Reworking a small helical binder for an Hpt domain, edit by edit

The target is an Hpt domain-containing protein from Cohaesibacter, and the binder is a minibinder of 87 residues.

Target sequence: MIERLRALIARHCETLRRELVEIELSIDTLCQDPEASDELKRHVIARSHKLKGGSGTIGFKDISASAARLERLLKMTLEISGPVADETLTEIRKEKETLADLIGAVRPEQSGLFDVQLPTSPSSGPNRLADDDGQTKLRSAS

Starting binder sequence: HLSRKERLQQKAMKLIEKDPLVVALIKASPIRRKVLLRFLDWVSTMEEDLTEAEIQEQLEELVFFFKARIIKLANAGDKDEAEEDDQ

Folding the sequences together gives this model.
Amino acid sequence: MIERLRALIARHCETLRRELVEIELSIDTLCQDPEASDELKRHVIARSHKLKGGSGTIGFKDISASAARLERLLKMTLEISGPVADETLTEIRKEKETLADLIGAVRPEQSGLFDVQLPTSPSSGPNRLADDDGQTKLRSAS
Amino acid sequence: HLSRKERLQQKAMKLIEKDPLVVALIKASPIRRKVLLRFLDWVSTMEEDLTEAEIQEQLEELVFFFKARIIKLANAGDKDEAEEDDQ
Repeated sequence: MIERLRALIARHCETLRRELVEIELSIDTLCQDPEASDELKRHVIARSHKLKGGSGTIGFKDISASAARLERLLKMTLEISGPVADETLTEIRKEKETLADLIGAVRPEQSGLFDVQLPTSPSSGPNRLADDDGQTKLRSAS
Repeated sequence: HLSRKERLQQKAMKLIEKDPLVVALIKASPIRRKVLLRFLDWVSTMEEDLTEAEIQEQLEELVFFFKARIIKLANAGDKDEAEEDDQ
């Protein structure tokens, strides 16, 4: 159980790295065009929101907090019509760098879930000495 | 008739409800209920181009992480982990 949880955490560290690449590309595009479309902004907001939820779920609080700050900064760009202020772009770039540093250094041991022991109830696994198949009546009817 | 978002959330809830300990821990704390709601909201953002088998596999994996998070919160007395309220 703990080894399964740790293996899943390690796999998701790779997922975080891939998500970062997409976010970085989108932010670089947004920062090079002060009149970037609202569609691009919403896309990066959605990806940042997804990264916030995903990293939080797998136990990386610092990554989740950085993604949340990035999401908030990006949402500000939609609240004000017109070109994104240089000051806001600077804060977005800075938070992107923070997020990149955190994900670039990510290791499974940094997850708050790494050492959690799930109280595996044997009744869940040996619900029955195969009595999950004891519902054979339903199978024979199907 | 359930939307895709509602179907994903319902599937996740069914998986969670199979673990009576985790259910009891969620019911005992408003903080853990908030964590559940944020988790369900995030689950609804799952990729759209997945087969039903892939969806089920990913949901089982995500629920596994969620259960671990609930147990950690309960062991820590709900400290600090709930400060990340959704905007």

No binding was measured here: both the structures and the outcomes below come from a structure prediction model.

The site on the target has a greasy part and a charged part. Leu5, Leu8 and Ile9 lie on a helix, with Leu113, Val116, Leu118 and Pro119 in nearby loops. Around them sit basic residues, including Arg4, Arg11, Arg47 and Lys50, and a small patch made of Gly53, Gly54 and Thr57. The starting binder covers the greasy part with Phe64, Phe65, Ala68 and Ile71 from its fourth helix. Trp42, on its third helix, lies over the glycines and Thr57, while Glu47, in a loop, pairs with Lys50. Each edit below was made on the working design, meaning the most favorable version so far, and was judged against it.

The first design combined glutamate 61 to aspartate with leucine 62 to aspartate, both on the binder's fourth helix. Regarding the target, this double variant was predicted to be a better binder than the starting design, by a plain margin, and it became the working design. Glu61 had paired with the target's Arg11, hydrogen-bonded to His12 and touched Leu8. Asp61 gave up His12 but formed salt bridges with both Arg4 and Arg11, and kept Leu8. Leu62 had only grazed Thr57, and Asp62 made no lasting contact. A second basic partner for the acid at 61 may have helped, but the edits came together, so neither can be credited alone.

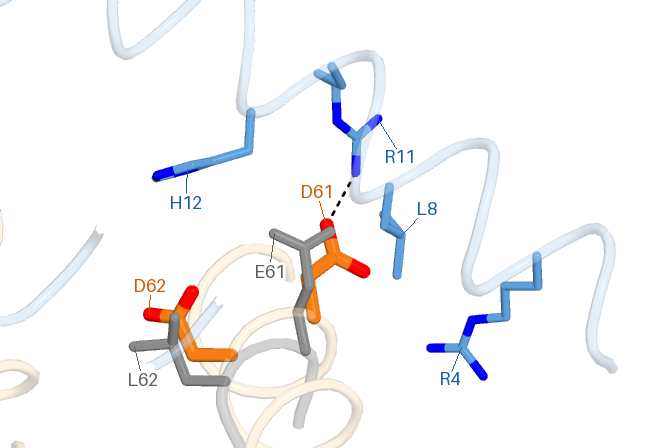
Close-up of glutamate 61 to aspartate and leucine 62 to aspartate, with the old side chains in gray, the new ones in orange, and the target's Arg4, Leu8, Arg11 and His12 in blue. Here and below, any dashes link polar atoms that lie close in one sampled model; a bond that most other predictions lack is treated as absent in the text.

Next came glutamate 60 to tyrosine, one position before the new pair of aspartates. This variant was predicted to show much weaker binding than the working design, so it was dropped. Glu60 had made only slight contact with the target's Arg4. Tyr60 brushed Arg4 as well as Gly134 and Gln135, yet the whole predicted pose moved and the binder's Arg69 lost its contact with Thr57. Losing a negative charge near Arg4 may have counted against it, though the contacts do not explain so large a drop.

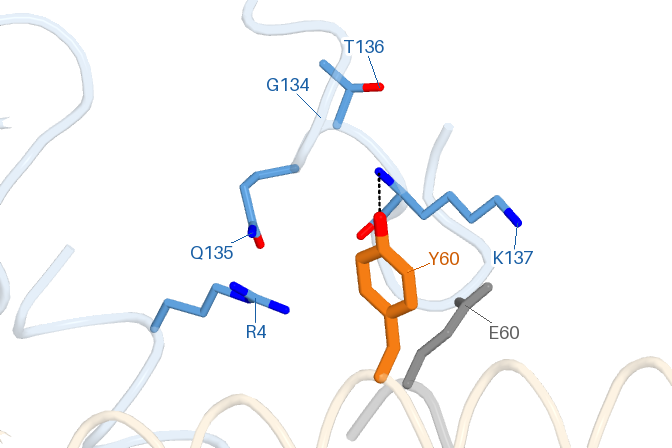
Close-up of glutamate 60 to tyrosine, with the target's Arg4, Gly134, Gln135, Thr136 and Lys137.

The following design changed lysine 72 to leucine, near the end of the fourth helix. Seemingly, its predicted affinity for the target was far lower than that of the working design, which stayed in place. The Lys72 side chain had hydrogen-bonded to the backbone of the target's Gly112 while lying against Gly112, Leu113 and Val116. Leu72 kept the two greasy neighbors but lost Gly112, and the pose shifted. Leucine cannot form that hydrogen bond, which is a likely part of the loss.

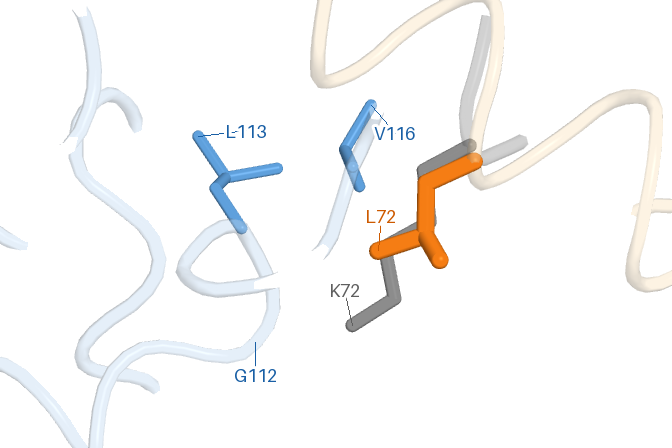
Close-up of lysine 72 to leucine, with the target's Gly112, Leu113 and Val116.

Attention then moved to the third helix, with tryptophan 42 to leucine. For this variant, the interface with the target was predicted to bind much worse, and the edit was not kept. Trp42 had spread across the target's Lys50, Gly53, Gly54 and Thr57, whereas Leu42 reached only Gly53. The pose shifted, and nearby contacts went too: Phe39 with Thr57, Asp41 with His49, and Thr45 with Lys50. The likeliest reason is size, since leucine is too small to cover what the indole ring covered.

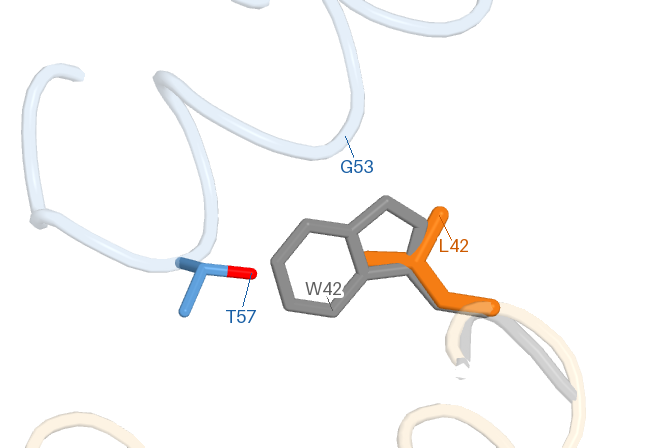
Close-up of tryptophan 42 to leucine, with the old binder laid onto the new pose and the target's Gly53 and Thr57 shown.

Isoleucine 71 to glutamate put a charge on the fourth helix, where the binder meets the target's loops. The substitution was predicted to reduce affinity for the target severely, so the working design was unchanged. Ile71 had rested against Pro119. Glu71 made only glancing contact with Leu118 and Pro119, and the pose shifted. A charged side chain probably fits poorly beside these nonpolar residues.

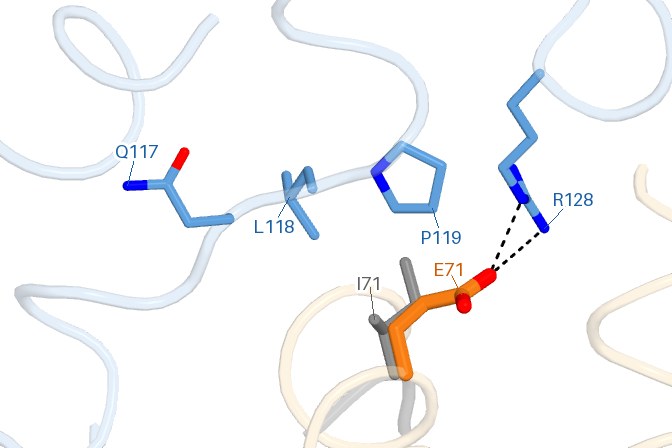
Close-up of isoleucine 71 to glutamate, with the target's Gln117, Leu118, Pro119 and Arg128.

Glutamate 47 to glutamine tested the charge in the binder's loop. Engineered into the working design, the mutation was predicted to loosen binding to the target, by a plain margin, and was left out. Glu47 had formed salt bridges with the target's Arg47 and Lys50, though it also sat close to the target's like-charged Glu19. Gln47 held no steady contact, and the binder's Arg69 lost Thr57. Glutamine is neutral, so it relieves the repulsion but gives up both salt bridges, which probably mattered more.

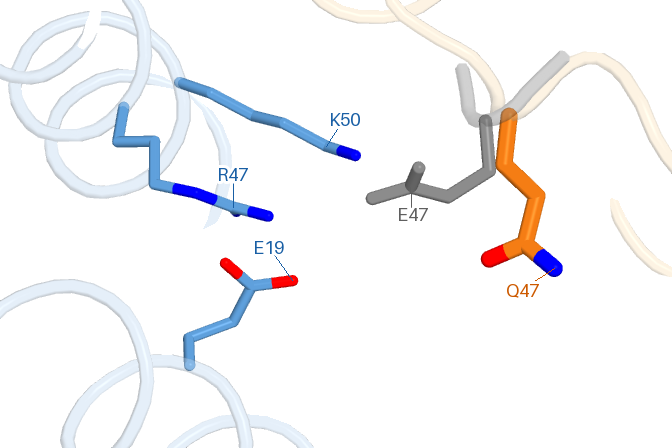
Close-up of glutamate 47 to glutamine, with the target's Glu19, Arg47 and Lys50.

Position 42 came up again with tryptophan 42 to asparagine. Regarding the target, this variant was predicted to be a far worse binder than the working design, which again carried on. Asn42 touched Gly53 and its side chain hydrogen-bonded to the backbone of Gly54, but the broad contact with Lys50 and Thr57 was gone. The pose shifted, even as the binder's Phe65 gained His12 and Thr57. One new hydrogen bond apparently did not make up for the lost aromatic surface.

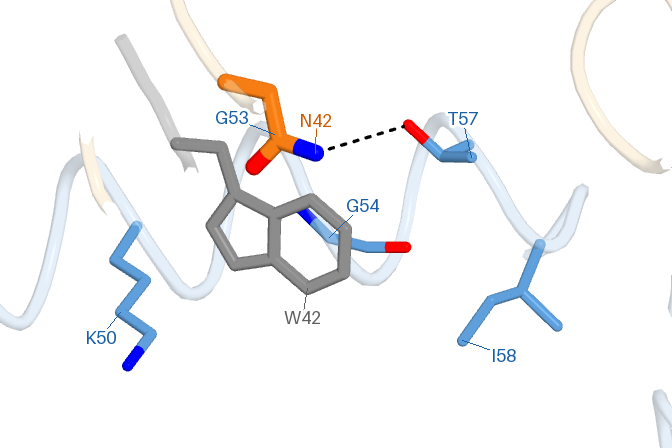
Close-up of tryptophan 42 to asparagine, with the target's Lys50, Gly53, Gly54, Thr57 and Ile58.

Glutamate 47 to aspartate kept the loop's negative charge on a shorter side chain. This variant was predicted to show stronger binding than the working design, by a plain margin, and it became the new working design. Asp47 kept the salt bridge with the target's Lys50, let go of Arg47, and no longer sat close to Glu19. The shorter acid may strike a better balance, holding one attraction while easing the repulsion.

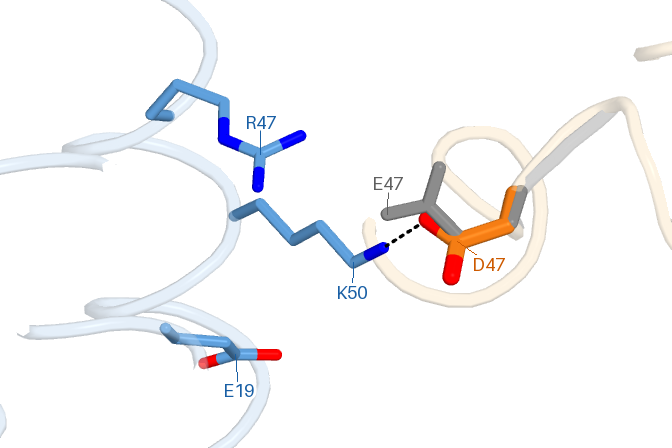
Close-up of glutamate 47 to aspartate, with the target's Glu19, Arg47 and Lys50.

Valine 35 to alanine fell on the third helix, away from the target. Seemingly, the variant's predicted affinity was lower than that of the working design, plainly though not drastically, and valine was retained. Neither side chain touched the target, and the only change at the interface was a gain, the binder's Lys72 meeting Leu113. The interface contacts therefore do not explain the loss. Alanine is smaller, so weaker packing within the binder is one possibility.

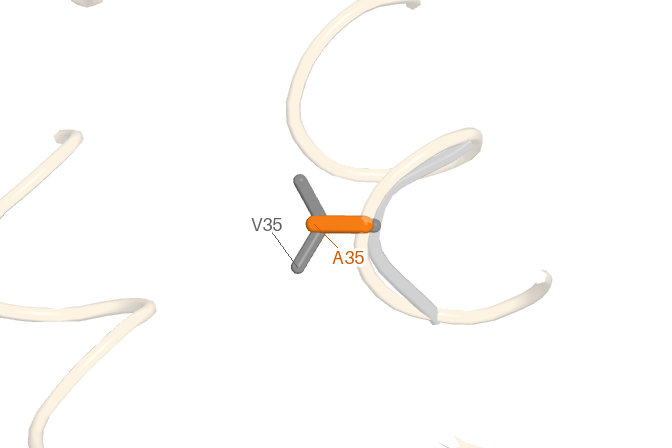
Close-up of valine 35 to alanine, where no target residue is close enough to be drawn.

Leucine 25 to arginine was another edit out of the target's reach, this time on the second helix. For this variant, the interface was predicted to bind far worse, and the edit went no further. Neither Leu25 nor Arg25 had a steady target contact, yet the pose shifted. A long, charged side chain in place of a greasy one may have disturbed the binder's own fold, but the contacts cannot confirm it.

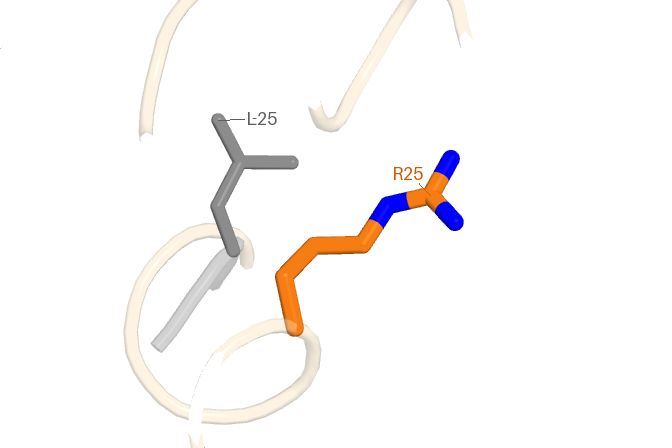
Close-up of leucine 25 to arginine, with the old binder laid onto the new pose and no target residue close enough to be drawn.

Phenylalanine 65 to tyrosine added a hydroxyl in the middle of the greasy contact. The substitution was predicted to be neutral with respect to affinity for the target, and the working design kept its phenylalanine. Phe65 had lain against the target's Leu5, Leu8, Ile9 and Ile58. Tyr65 held all four, added Leu113, and hydrogen-bonded to the backbone of Leu8. The shared aromatic ring probably explains why so little changed, and the extra contacts brought no predicted gain.

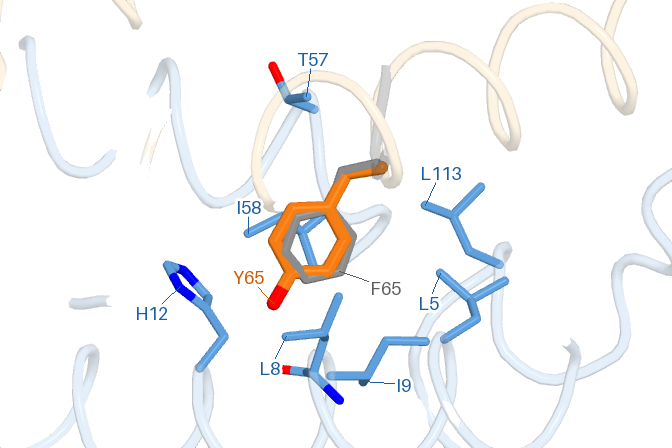
Close-up of phenylalanine 65 to tyrosine, with the target's Leu5, Leu8, Ile9, His12, Thr57, Ile58 and Leu113.

Aspartate 62 to arginine reversed the charge at a position altered in the first design. Engineered into the working design, the mutation was predicted to tighten binding to the target, by a plain margin, and it was carried forward. Asp62 had made no steady contact, while Arg62 came near the target's Lys50, which has the same charge. Elsewhere Trp42 gained Ile58 but lost Lys50, and Phe39 lost Thr57. None of this readily accounts for the improvement, so its cause stays open.

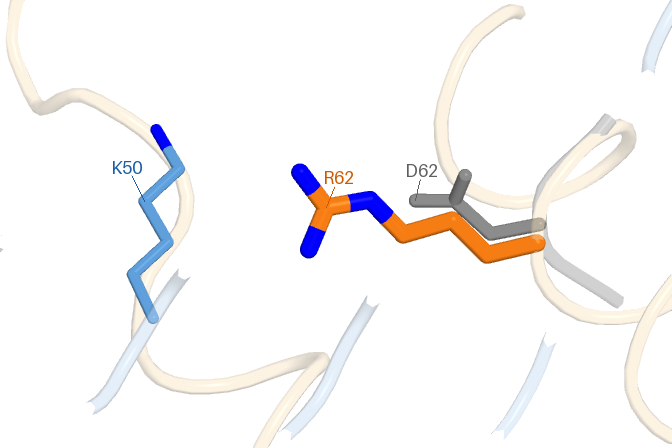
Close-up of aspartate 62 to arginine, with the target's Lys50.

Leucine 21 to methionine exchanged one greasy side chain for another on the second helix. Regarding the target, this variant was predicted to be as good a binder as the working design, which was left as it stood. Leu21 had only skimmed the target's Pro119, and Met21 made firmer contact with it. The pose shifted, however, and the binder's Ile71 lost Leu118. Both residues are nonpolar and similar in size, which fits the level result.

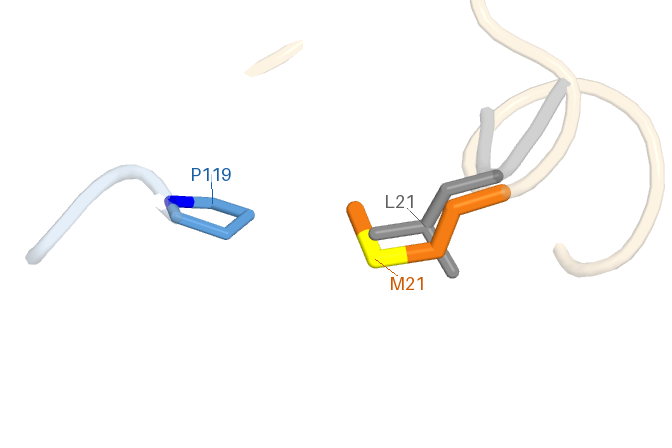
Close-up of leucine 21 to methionine, with the target's Pro119.

Phenylalanine 64 to glutamate placed an acid where a ring had touched the target's Met1, Arg4, Leu5, Leu8 and Leu118. This variant was predicted to show binding on par with the working design, and phenylalanine stayed. Glu64 kept only Leu8 from the greasy group but formed a salt bridge with Arg4, and the binder's Ala68 gained Val116. The new charge pairing may have offset the lost nonpolar contact.

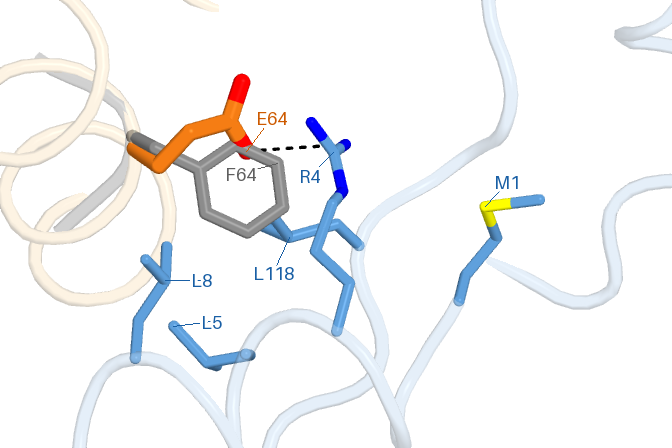
Close-up of phenylalanine 64 to glutamate, with the target's Met1, Arg4, Leu5, Leu8 and Leu118.

The next design paired aspartate 41 to glutamine, on the third helix, with glutamate 84 to glutamine, on the fifth. Seemingly, its predicted affinity was far lower than that of the working design, and both edits were set aside. Asp41 had hydrogen-bonded to the target's His49, which Gln41 only grazed. Glu84 had brushed Lys61, and Gln84 brushed Gly56 instead. The pose shifted. Removing two negative charges may have hurt, but the edits were not tested apart.

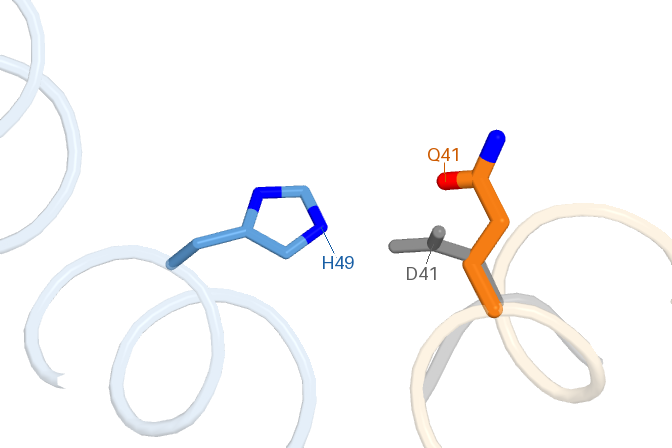
Close-up of aspartate 41 to glutamine, with the target's His49.

Another pair joined lysine 18 to arginine, on the first helix, with arginine 62 to glycine. For this variant, the interface was predicted to bind no differently, and neither edit was adopted. Lys18 had no steady contact, and Arg18 just reached the target's Asp133. Gly62 left Lys50 and grazed Thr57. In the shifted pose, Phe39 regained Thr57 and the binder's Glu57 paired with Arg11, but Trp42 lost Ile58 and Asp47 came close to the target's Glu19. These gains and losses may roughly cancel, with no way to divide them between the two edits.

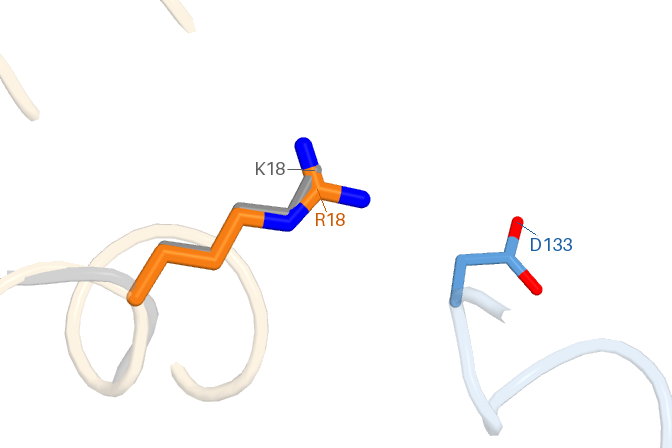
Close-up of lysine 18 to arginine, with the old binder laid onto the new pose and the target's Asp133 shown.

The final design is therefore the one that gained arginine 62. It differs from the start at three positions, with Asp47, Asp61 and Arg62, and is predicted to bind far better than the starting design.

Final binder sequence: HLSRKERLQQKAMKLIEKDPLVVALIKASPIRRKVLLRFLDWVSTMDEDLTEAEIQEQLEDRVFFFKARIIKLANAGDKDEAEEDDQ

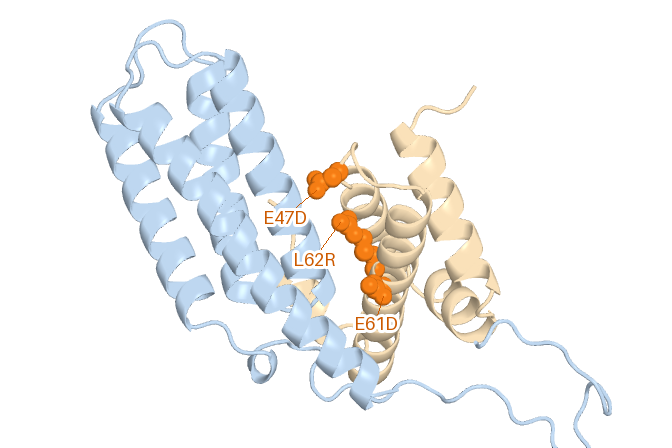
The whole final complex, with the target in pale blue, the binder in pale orange, and the side chains that differ from the start as orange spheres.

What does this target want from a binder? The predictions favor a broad aromatic residue at 42, over Gly53, Gly54 and Thr57; both leucine and asparagine fell far short there. They favor an aromatic at 65, where phenylalanine and tyrosine did equally well against Leu5, Leu8, Ile9 and Ile58. Position 71 suits a greasy side chain facing the loop residues Leu118 and Pro119, and glutamate should be avoided. Position 72 favors lysine, which can reach the backbone of Gly112, over leucine.

The basic residues call for well-placed acids. At 47, aspartate was favored over glutamate, and glutamate over neutral glutamine. Aspartate at 61 pairs with Arg4 and Arg11, though its benefit was never separated from the change at 62. An acid at 41 looks worth keeping, with similar doubt because position 84 changed too. Tyrosine at 60 is best avoided.

Some positions are more forgiving. Position 64 accepted phenylalanine or glutamate, and 21 accepted leucine or methionine. At 62 arginine was favored over aspartate for no clear reason, and glycine held level only alongside the change at 18. Finally, residues that never touch the target still count: the predictions favor keeping valine at 35 and leucine at 25.